Interviewer: The target is a bacterial HK97 gp10 family phage protein: MPKKQSIPPEIQAEVLKIVEEFNLKTFKAEQNPILTAIFGKTKRGFAARFKGKFLYLDRTDRGRPSEICRLTWNGKIDNWGFAIYRHSRNFYDPAEWMFPGAGYVNGTVEGAMKAGMEAYPM

The starting antibody Fv is: VH: QVQLVQSGAEVKKPGSSVKVSCKASGYNIGSYFNHWVRQAPGQGLEWIGVIRIFGLKTAYNQKFKGRATITADKSTSTAYMELSSLRSEDTAVYYCARGSPFGPRRGGAFDVWGQGTLVTVSS VL: QIQLTQSPSSLSASVGDRVTITCSASSSNNRFYWYQQKPGKAPKAWIYKISNLQSGVPSRFSGSGSGTDYTLTISSLQPEDFATYYCQQHYRNYTTFGGGTKVEIK

The predicted pose of the binder on its target:
């Protein structure tokens, strides 16, 4: 039974860097250094969660976490599987590919975050 | 500029197949959905199916599952719809149409249509 | 499978009349659209996402709806508005058109 299905720790660290860089780049115009120092990082960025072979990307909307998408590790940093979260059915649906932002899905973590922003604008 | 140009009219016998082409120009076909819609004489619009060119994902109206096949060739910017086991009730104008996957404000509308291809099925 | 019931199937009206076309869906979402088609021509996108007018569509047109019930309204019918109108709804990877409403001169 191959164990390489789980996301390696070094890949998890790389994903966290990608997510942090994306958040800083994408929400830079909305950041105020004084307000950030008082209130912390933007409430609109992505947060990564890892469970086995799955990477979950969530956003915060007014302090409430919101599920956006799930990525599936396939052994390469640029070949992630993608499933959009369906809030009406409370599950990640890898079979749904006709949604706003689908054109950004390209196997990368950055592409997944762009797709999620278009599918669930805040 | 942005347009979809379809292949010419066809006359077919029952039981045969037809393959209609749809050539895109003025945009990157890989960034869009390619839809197929037909309209029988004096009747309404009937959706056949869709291909998302990137990844070659397809979905079909249940009515046409097993008879319709939608394909695409990104190198020639051309999509195709093939309908097999033709019957007289398949006589219709067949359209291709572009659907955009971008932006929640504008995505999903069929904003560019081909000129239509008349397919006549008769003995 | 989405079912769209569009009504009426045809109507006759005079220039200046207020015209209302309805479409009932079997599923609720905001991926709902209207198209105008004139004889011998491909359909034109007319209203997107329930209530947004496509570019070039006159302001006498409006779209509304929520849940499963949707409406296209023409506040004061003009000669160029005589056409057939279709509703459409996307659901997951699928779409369906309504049966159409032909708007004719009375």
């Amino acid at each position: 039974m191959p164990k390489k299905q789980s996301i390696p720790p070094e890949i998890q660290a790389e994903v966290l860097k990608i997510v942090e860089e994306f958040n800083l780049k994408t929400f830079k115009a909305e950041q105020n250094p004084i307000l950030t120092a008082i209130f912390g990082k933007t409430k609109r960025g992505f947060a990564a969660r890892f469970k086995g072979k799955f990477l979950y990307l969530d956003r915060t909307d007014r302090g409430r976490p919101s599920e956006i998408c799930r990525l599936t590790w396939n052994g390469k940093i640029d070949n992630w599987g993608f499933a959009i979260y369906r809030h009406s059915r409370n599950f990640y649906d890898p079979a749904e590919w006709m949604f706003p932002g689908a054109g950004y899905v390209n196997g990368t973590v950055e592409g997944a975050m762009k797709a999620g922003m278009e599918a669930y604008p805040m | 500029q942005v347009q979809l140009v379809q292949s010419g009219a066809e006359v077919k016998k029952p039981g045969s197949s037809v393959k209609v082409s749809c050539k895109a120009s003025g945009y990157n076909i890989g960034s869009y959905f390619n839809h197929w819609v037909r309209q029988a004489p004096g009747q309404g619009l009937e959706w056949i199916g869709v291909i998302r060119i990137f990844g070659l994902k397809t979905a079909y109206n249940q009515k046409f599952k097993g008879r319709a096949t939608i394909t695409a060739d990104k190198s020639t910017s051309t999509a195709y719809m093939e309908l097999s086991s033709l019957r007289s009730e398949d006589t219709a104008v067949y359209y291709c149409a572009r659907g955009s996957p971008f932006g929640p404000r504008r995505g999903g509308a069929f904003d560019v249509w081909g000129q239509g291809t008349l397919v006549t099925v008769s003995s | 499978q989405i079912q769209l019931t569009q009504s009426p199937s045809s109507l006759s009206a005079s220039v200046g009349d207020r015209v209302t076309i309805t479409c009932s869906a079997s599923s609720s979402n905001n991926r709902f659209y209207w198209y105008q088609q004139k004889p011998g021509k491909a359909p034109k996108a007319w209203i997107y996402k329930i209530s947004n007018l496509q570019s070039g569509v006159p302001s006498r047109f409006s779209g509304s709806g929520s849940g499963t019930d949707y409406t296209l309204t023409i506040s004061s019918l003009q000669p160029e508005d005589f056409a057939t109108y279709y509703c459409q709804q996307h659901y997951r990877n699928y779409t369906t058109f309504g049966g159409g409403t032909k708007v004719e001169i009375k």

Structures and outcomes alike are computed predictions, with nothing measured.

Numbering each chain sequentially, with H: and L: for the binder's heavy and light chains and no prefix for the target, what does H:F54N/L:N93I do?

Designer: Predicted affinity falls sharply, so the parent sequence stays. L:N93, in CDR-L3, hydrogen-bonds to the backbone of A95, W97 and M98, which an isoleucine side chain cannot do. H:F54, in CDR-H2, only grazes V105 and N106. Losing those bonds may matter, but the swaps come together and the variant cannot be placed reliably.

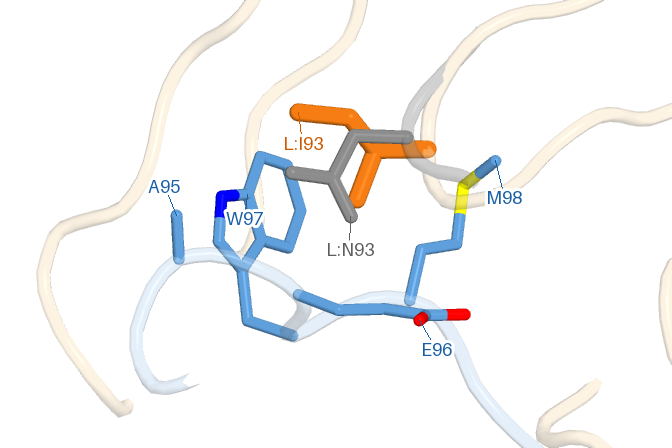
L:N93I overlaid on the parent's pose near A95, W97 and M98, with the old side chain gray, the new one orange and target residues blue. In every panel, a dashed line is a polar contact in that particular model; a bond that most other predictions lack is treated as absent in the text.

Interviewer: What about H:F33D/H:R52S?

Designer: Predicted affinity falls, and both are dropped. H:F33 in CDR-H1 rests against W97 and M98, and H:R52 in CDR-H2 against W97. Small polar replacements probably cover that hydrophobic patch poorly, though this design's pose is uncertain.

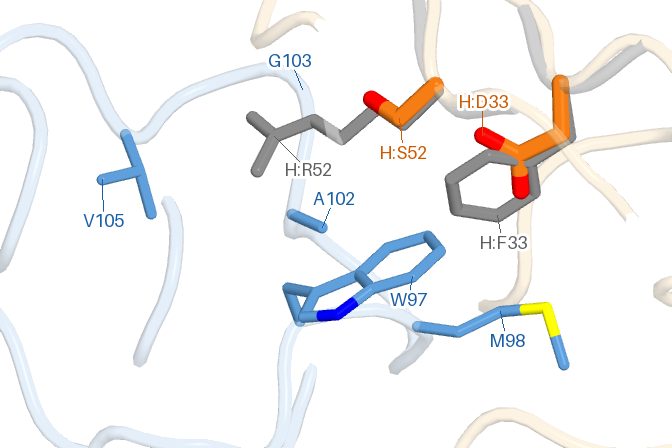
H:F33D/H:R52S overlaid on the parent's pose near W97 and M98.

Interviewer: And H:F102Y, in CDR-H3?

Designer: Predicted affinity holds level, so phenylalanine stays. Either ring lies against G103 and Y104. Tyrosine adds a hydrogen bond to the G103 backbone, without evident benefit.

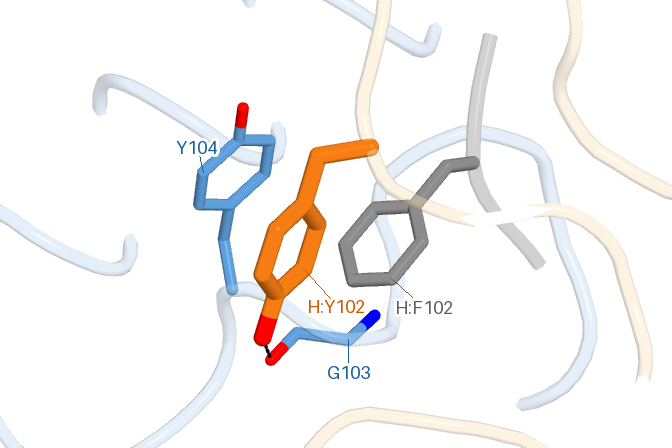
H:F102Y beside G103 and Y104.

Interviewer: How does L:N30D/L:R31W fare in CDR-L1?

Designer: It raises predicted affinity and becomes the parent sequence. L:N30 has no stable contact, whereas aspartate forms a salt bridge with R86 and hydrogen bonds with H87 and S88. At L:31, arginine's bond to the M98 backbone gives way to a broad ring that packs against I84, F99, P100, A119 and Y120 and bonds to the A119 backbone. The binder also shifts, letting L:S28 and L:N29 form hydrogen bonds, so neither swap earns the credit alone.

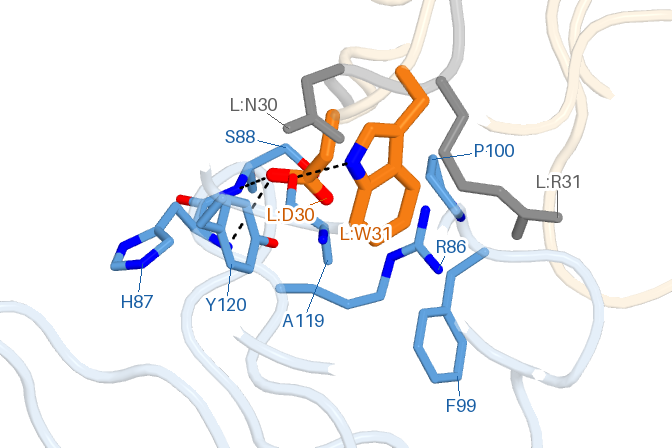
L:N30D/L:R31W near R86, S88, F99 and Y120, with the old binder overlaid on the new pose.

Interviewer: What does H:F102Y do on this parent?

Designer: There is no real change in predicted affinity, and it is not kept. Phenylalanine here touches G103, while tyrosine also reaches Y104, apparently to little effect.

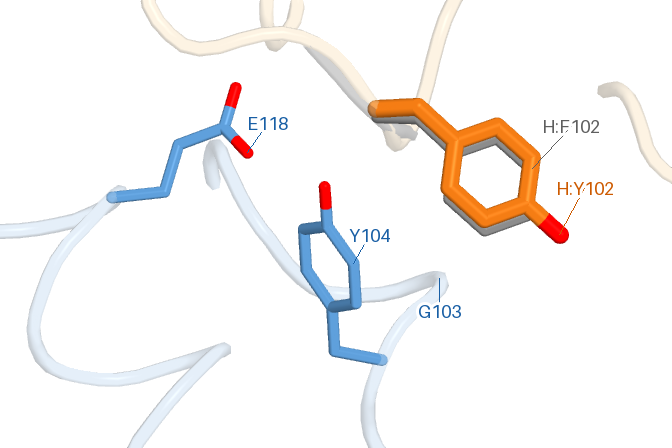
H:F102Y with G103, Y104 and E118.

Interviewer: And H:R52W?

Designer: Predicted affinity rises, and the swap is carried forward. Tryptophan keeps arginine's contact with W97 and extends to A102 and G103, plausibly because a rigid, flat ring covers this loop better. Elsewhere, L:W31 gains packing with R86, and L:K49 with P121.

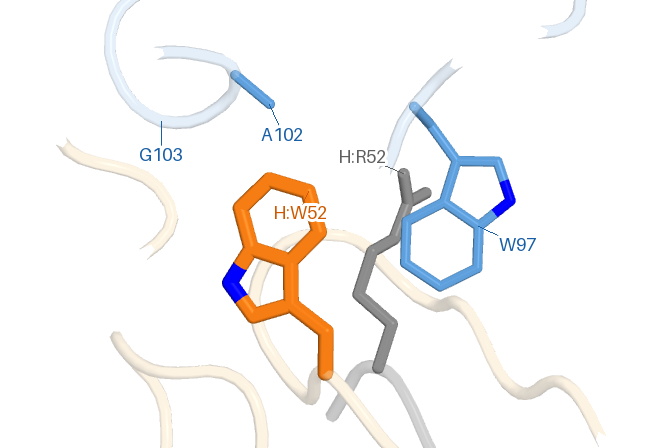
H:R52W beside W97, A102 and G103.

Interviewer: What happens with H:R106P/L:W31R?

Designer: Predicted affinity is about the same, so the parent sequence stands. Neither residue at H:106 in CDR-H3 has a lasting contact. Arginine at L:31 keeps F99 and P100 but trades the ring's wider packing for a salt bridge with E96. L:D30 loses its bridge to R86 while L:N93 gains bonds to the target backbone, so gains and losses may cancel.

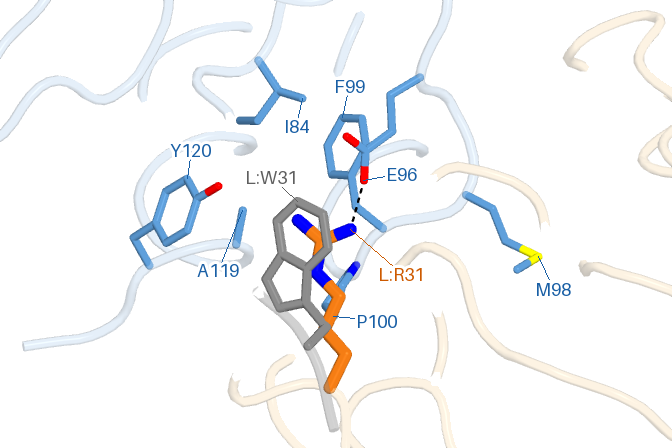
L:W31R among E96, F99, P100 and Y120.

Interviewer: And L:R92Y, in CDR-L3?

Designer: It leaves predicted affinity level and is set aside. Arginine's salt bridge with D93 and backbone bond to E96 are replaced by ring packing along D93, A95 and E96. L:N93 gains hydrogen bonds as CDR-L1 loses some, which looks like an even exchange.

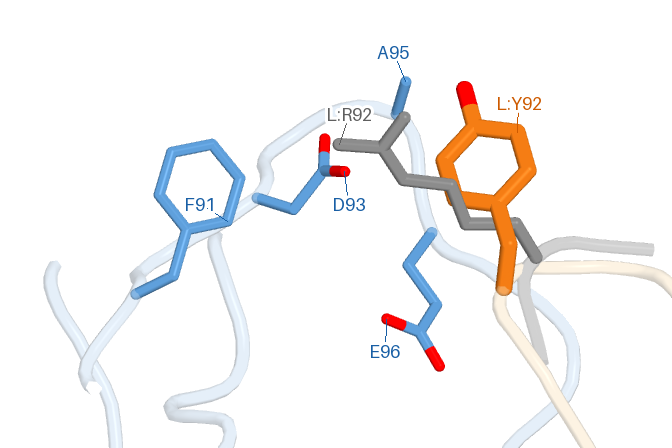
L:R92Y near D93, A95 and E96.

Interviewer: What comes of H:F54K/H:F102Y?

Designer: Predicted affinity rises, making this the parent sequence. H:F54 has no steady contact here, and lysine only brushes G103. Either ring at H:102 meets G103 and Y104. These local contacts don't explain the rise, though L:N93 regains bonds to the backbone of A95, W97 and M98. Tyrosine's earlier neutrality points toward lysine, but that swap is never tested alone.

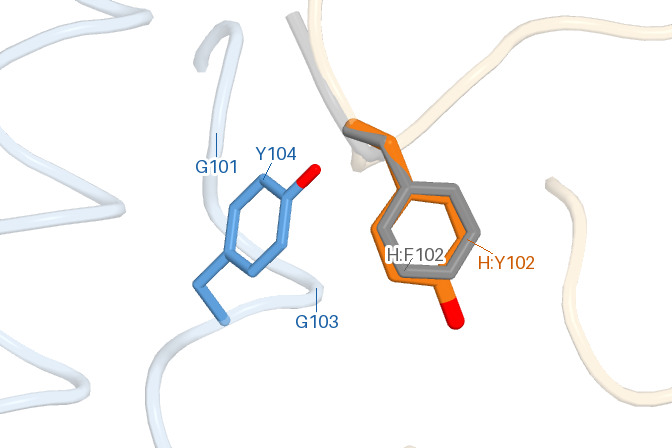
H:F102Y with G101, G103 and Y104.

Interviewer: How about H:P101Q, in CDR-H3?

Designer: It lowers predicted affinity, so proline stays. Proline packs against A102 and G103, and its backbone pairs with that of G101, A102 and G103. Glutamine retains only the G101 bond. In this setting, proline's rigidity may hold the loop in register.

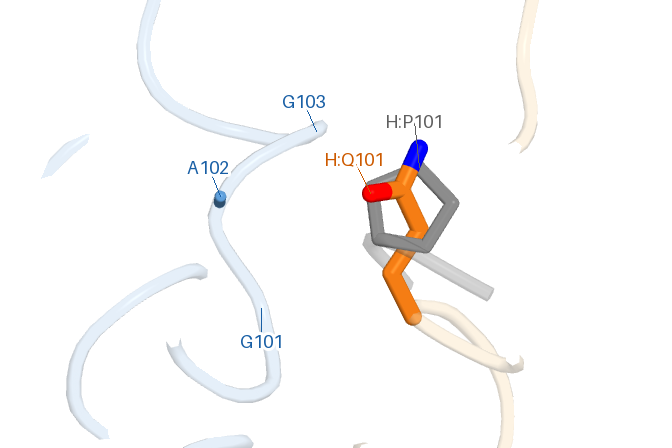
H:P101Q beside G101, A102 and G103.

Interviewer: And H:G99M/H:P101Q/L:H90Y?

Designer: Predicted affinity rises, and all three enter the parent sequence. Methionine reaches F99, where glycine has no stable contact. Glutamine replaces proline's backbone pairing with hydrogen bonds of its own to the backbone of G101, A102 and G103. Tyrosine in CDR-L3 keeps histidine's packing with M98 and adds a backbone bond to R86. Since glutamine alone is unfavorable, one or both companions probably accommodate or outweigh it.

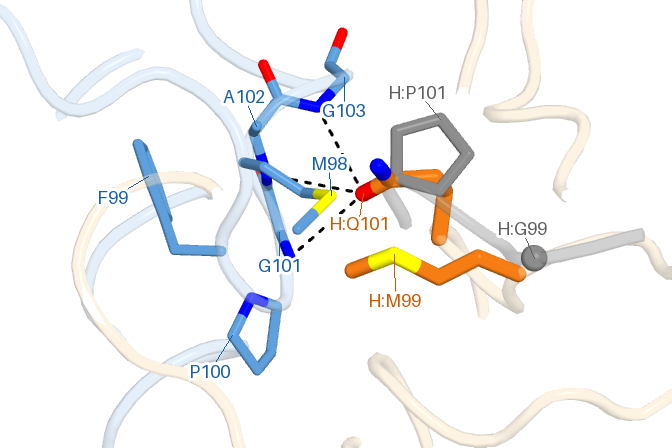
H:G99M/H:P101Q along the target stretch from M98 to G103.

Interviewer: What does L:Y91D do?

Designer: Predicted affinity hardly moves, and tyrosine is retained. Its packing against R89 gives way to salt bridges with R86 and R89. However, aspartate also sits near the negative E96, and L:D30 loses packing with R86, which may offset the attraction.

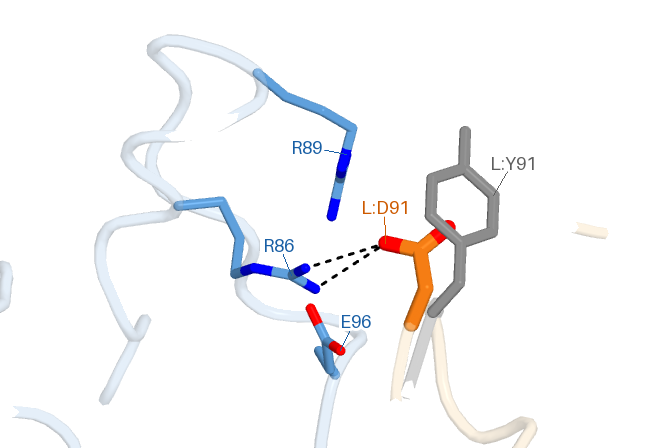
L:Y91D among R86, R89 and E96.

Interviewer: And H:G103E/L:S28N/L:N93F?

Designer: The design roughly matches its parent in predicted affinity and is not adopted. H:103 only skims the target either way, while L:28 goes from grazing S88 to packing against it. Phenylalanine gives up L:N93's bonds to the target backbone but lies along A95, E96 and W97. Those bonds therefore seem replaceable, at least alongside these other swaps.

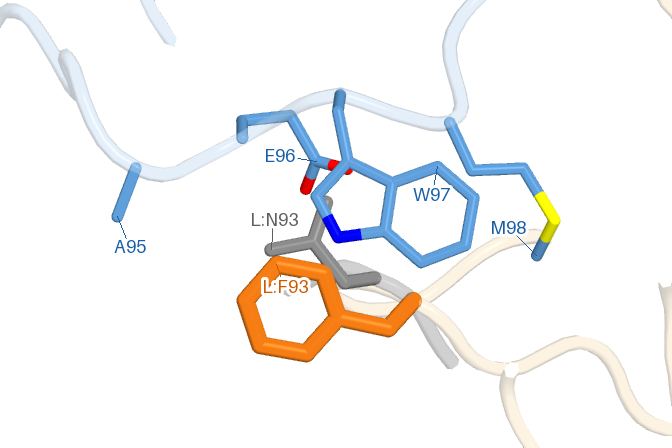
L:N93F beside A95, E96, W97 and M98.

Interviewer: What about L:N29R/L:D30Y?

Designer: Predicted affinity falls steeply, and the parent sequence stays. L:29 moves from a faint touch on S88 to packing and hydrogen bonding with H87. Tyrosine, however, merely grazes R86, losing aspartate's salt bridge and its bonds to S88. Removing an acid while adding a positive charge near R86 and R89 is a likely cause, though the swaps are not separated.

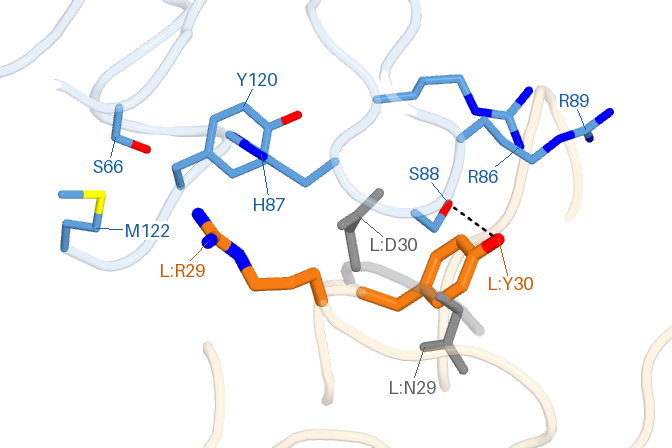
L:N29R/L:D30Y near R86, H87, S88 and R89.

Interviewer: And H:K54Y/H:K57Y, in CDR-H2?

Designer: The fall in predicted affinity is large, so both lysines remain. In the parent, H:K54 bonds to the G103 backbone and H:K57 lies against W97. Bulky rings may not fit where these flexible chains do, but without a dependable pose that is conjecture.

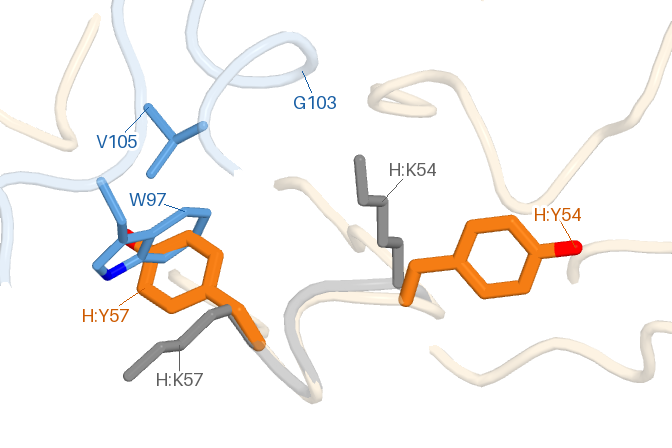
H:K54Y/H:K57Y overlaid on the parent's pose near W97, G103 and V105.

Interviewer: Which design is best overall?

Designer: The one carrying H:R52W/H:F54K/H:G99M/H:P101Q/H:F102Y and L:N30D/L:R31W/L:H90Y. Its predicted affinity is far above the start's, and its interface is modelled with confidence.

Its sequence is: VH: QVQLVQSGAEVKKPGSSVKVSCKASGYNIGSYFNHWVRQAPGQGLEWIGVIWIKGLKTAYNQKFKGRATITADKSTSTAYMELSSLRSEDTAVYYCARMSQYGPRRGGAFDVWGQGTLVTVSS VL: QIQLTQSPSSLSASVGDRVTITCSASSSNDWFYWYQQKPGKAPKAWIYKISNLQSGVPSRFSGSGSGTDYTLTISSLQPEDFATYYCQQYYRNYTTFGGGTKVEIK

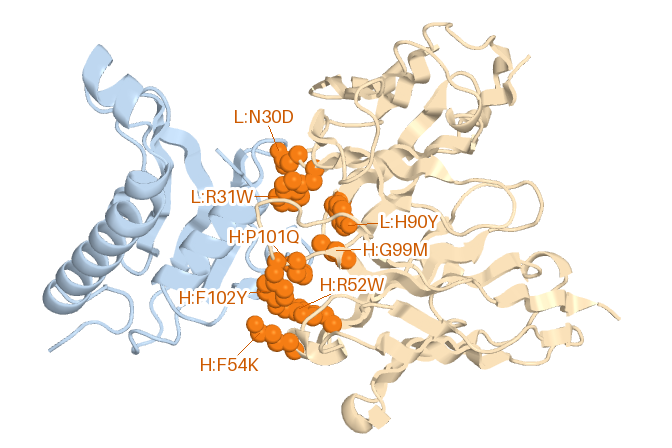
The final complex, with the target pale blue, the binder pale orange and side chains that differ from the start as orange spheres.

Interviewer: What does this target want from a binder?

Designer: The predictions favor hydrophobic cover over W97, M98, F99 and P100. That comes from aromatic rings at H:33, H:52, L:31 and L:90, supported by H:V50 and H:M99. Tryptophan at H:52 is the only gain isolated by a single swap, and arginine appears workable at L:31.

Around that patch they favor polar partners: aspartate at L:30 facing R86 and S88, lysine at L:49 facing E118, and hydrogen-bond donors for the target's backbone at H:54, H:101 and L:93. Glutamine at H:101 is favored only with its companion swaps, and ring packing may substitute at L:93.

They disfavor small polar residues at H:33 and H:52 together, paired tyrosines at H:54 and H:57, and the combinations L:N29R/L:D30Y and H:F54N/L:N93I. An added hydrogen bond or salt bridge, as at H:102 or L:91, does not by itself ensure higher predicted affinity.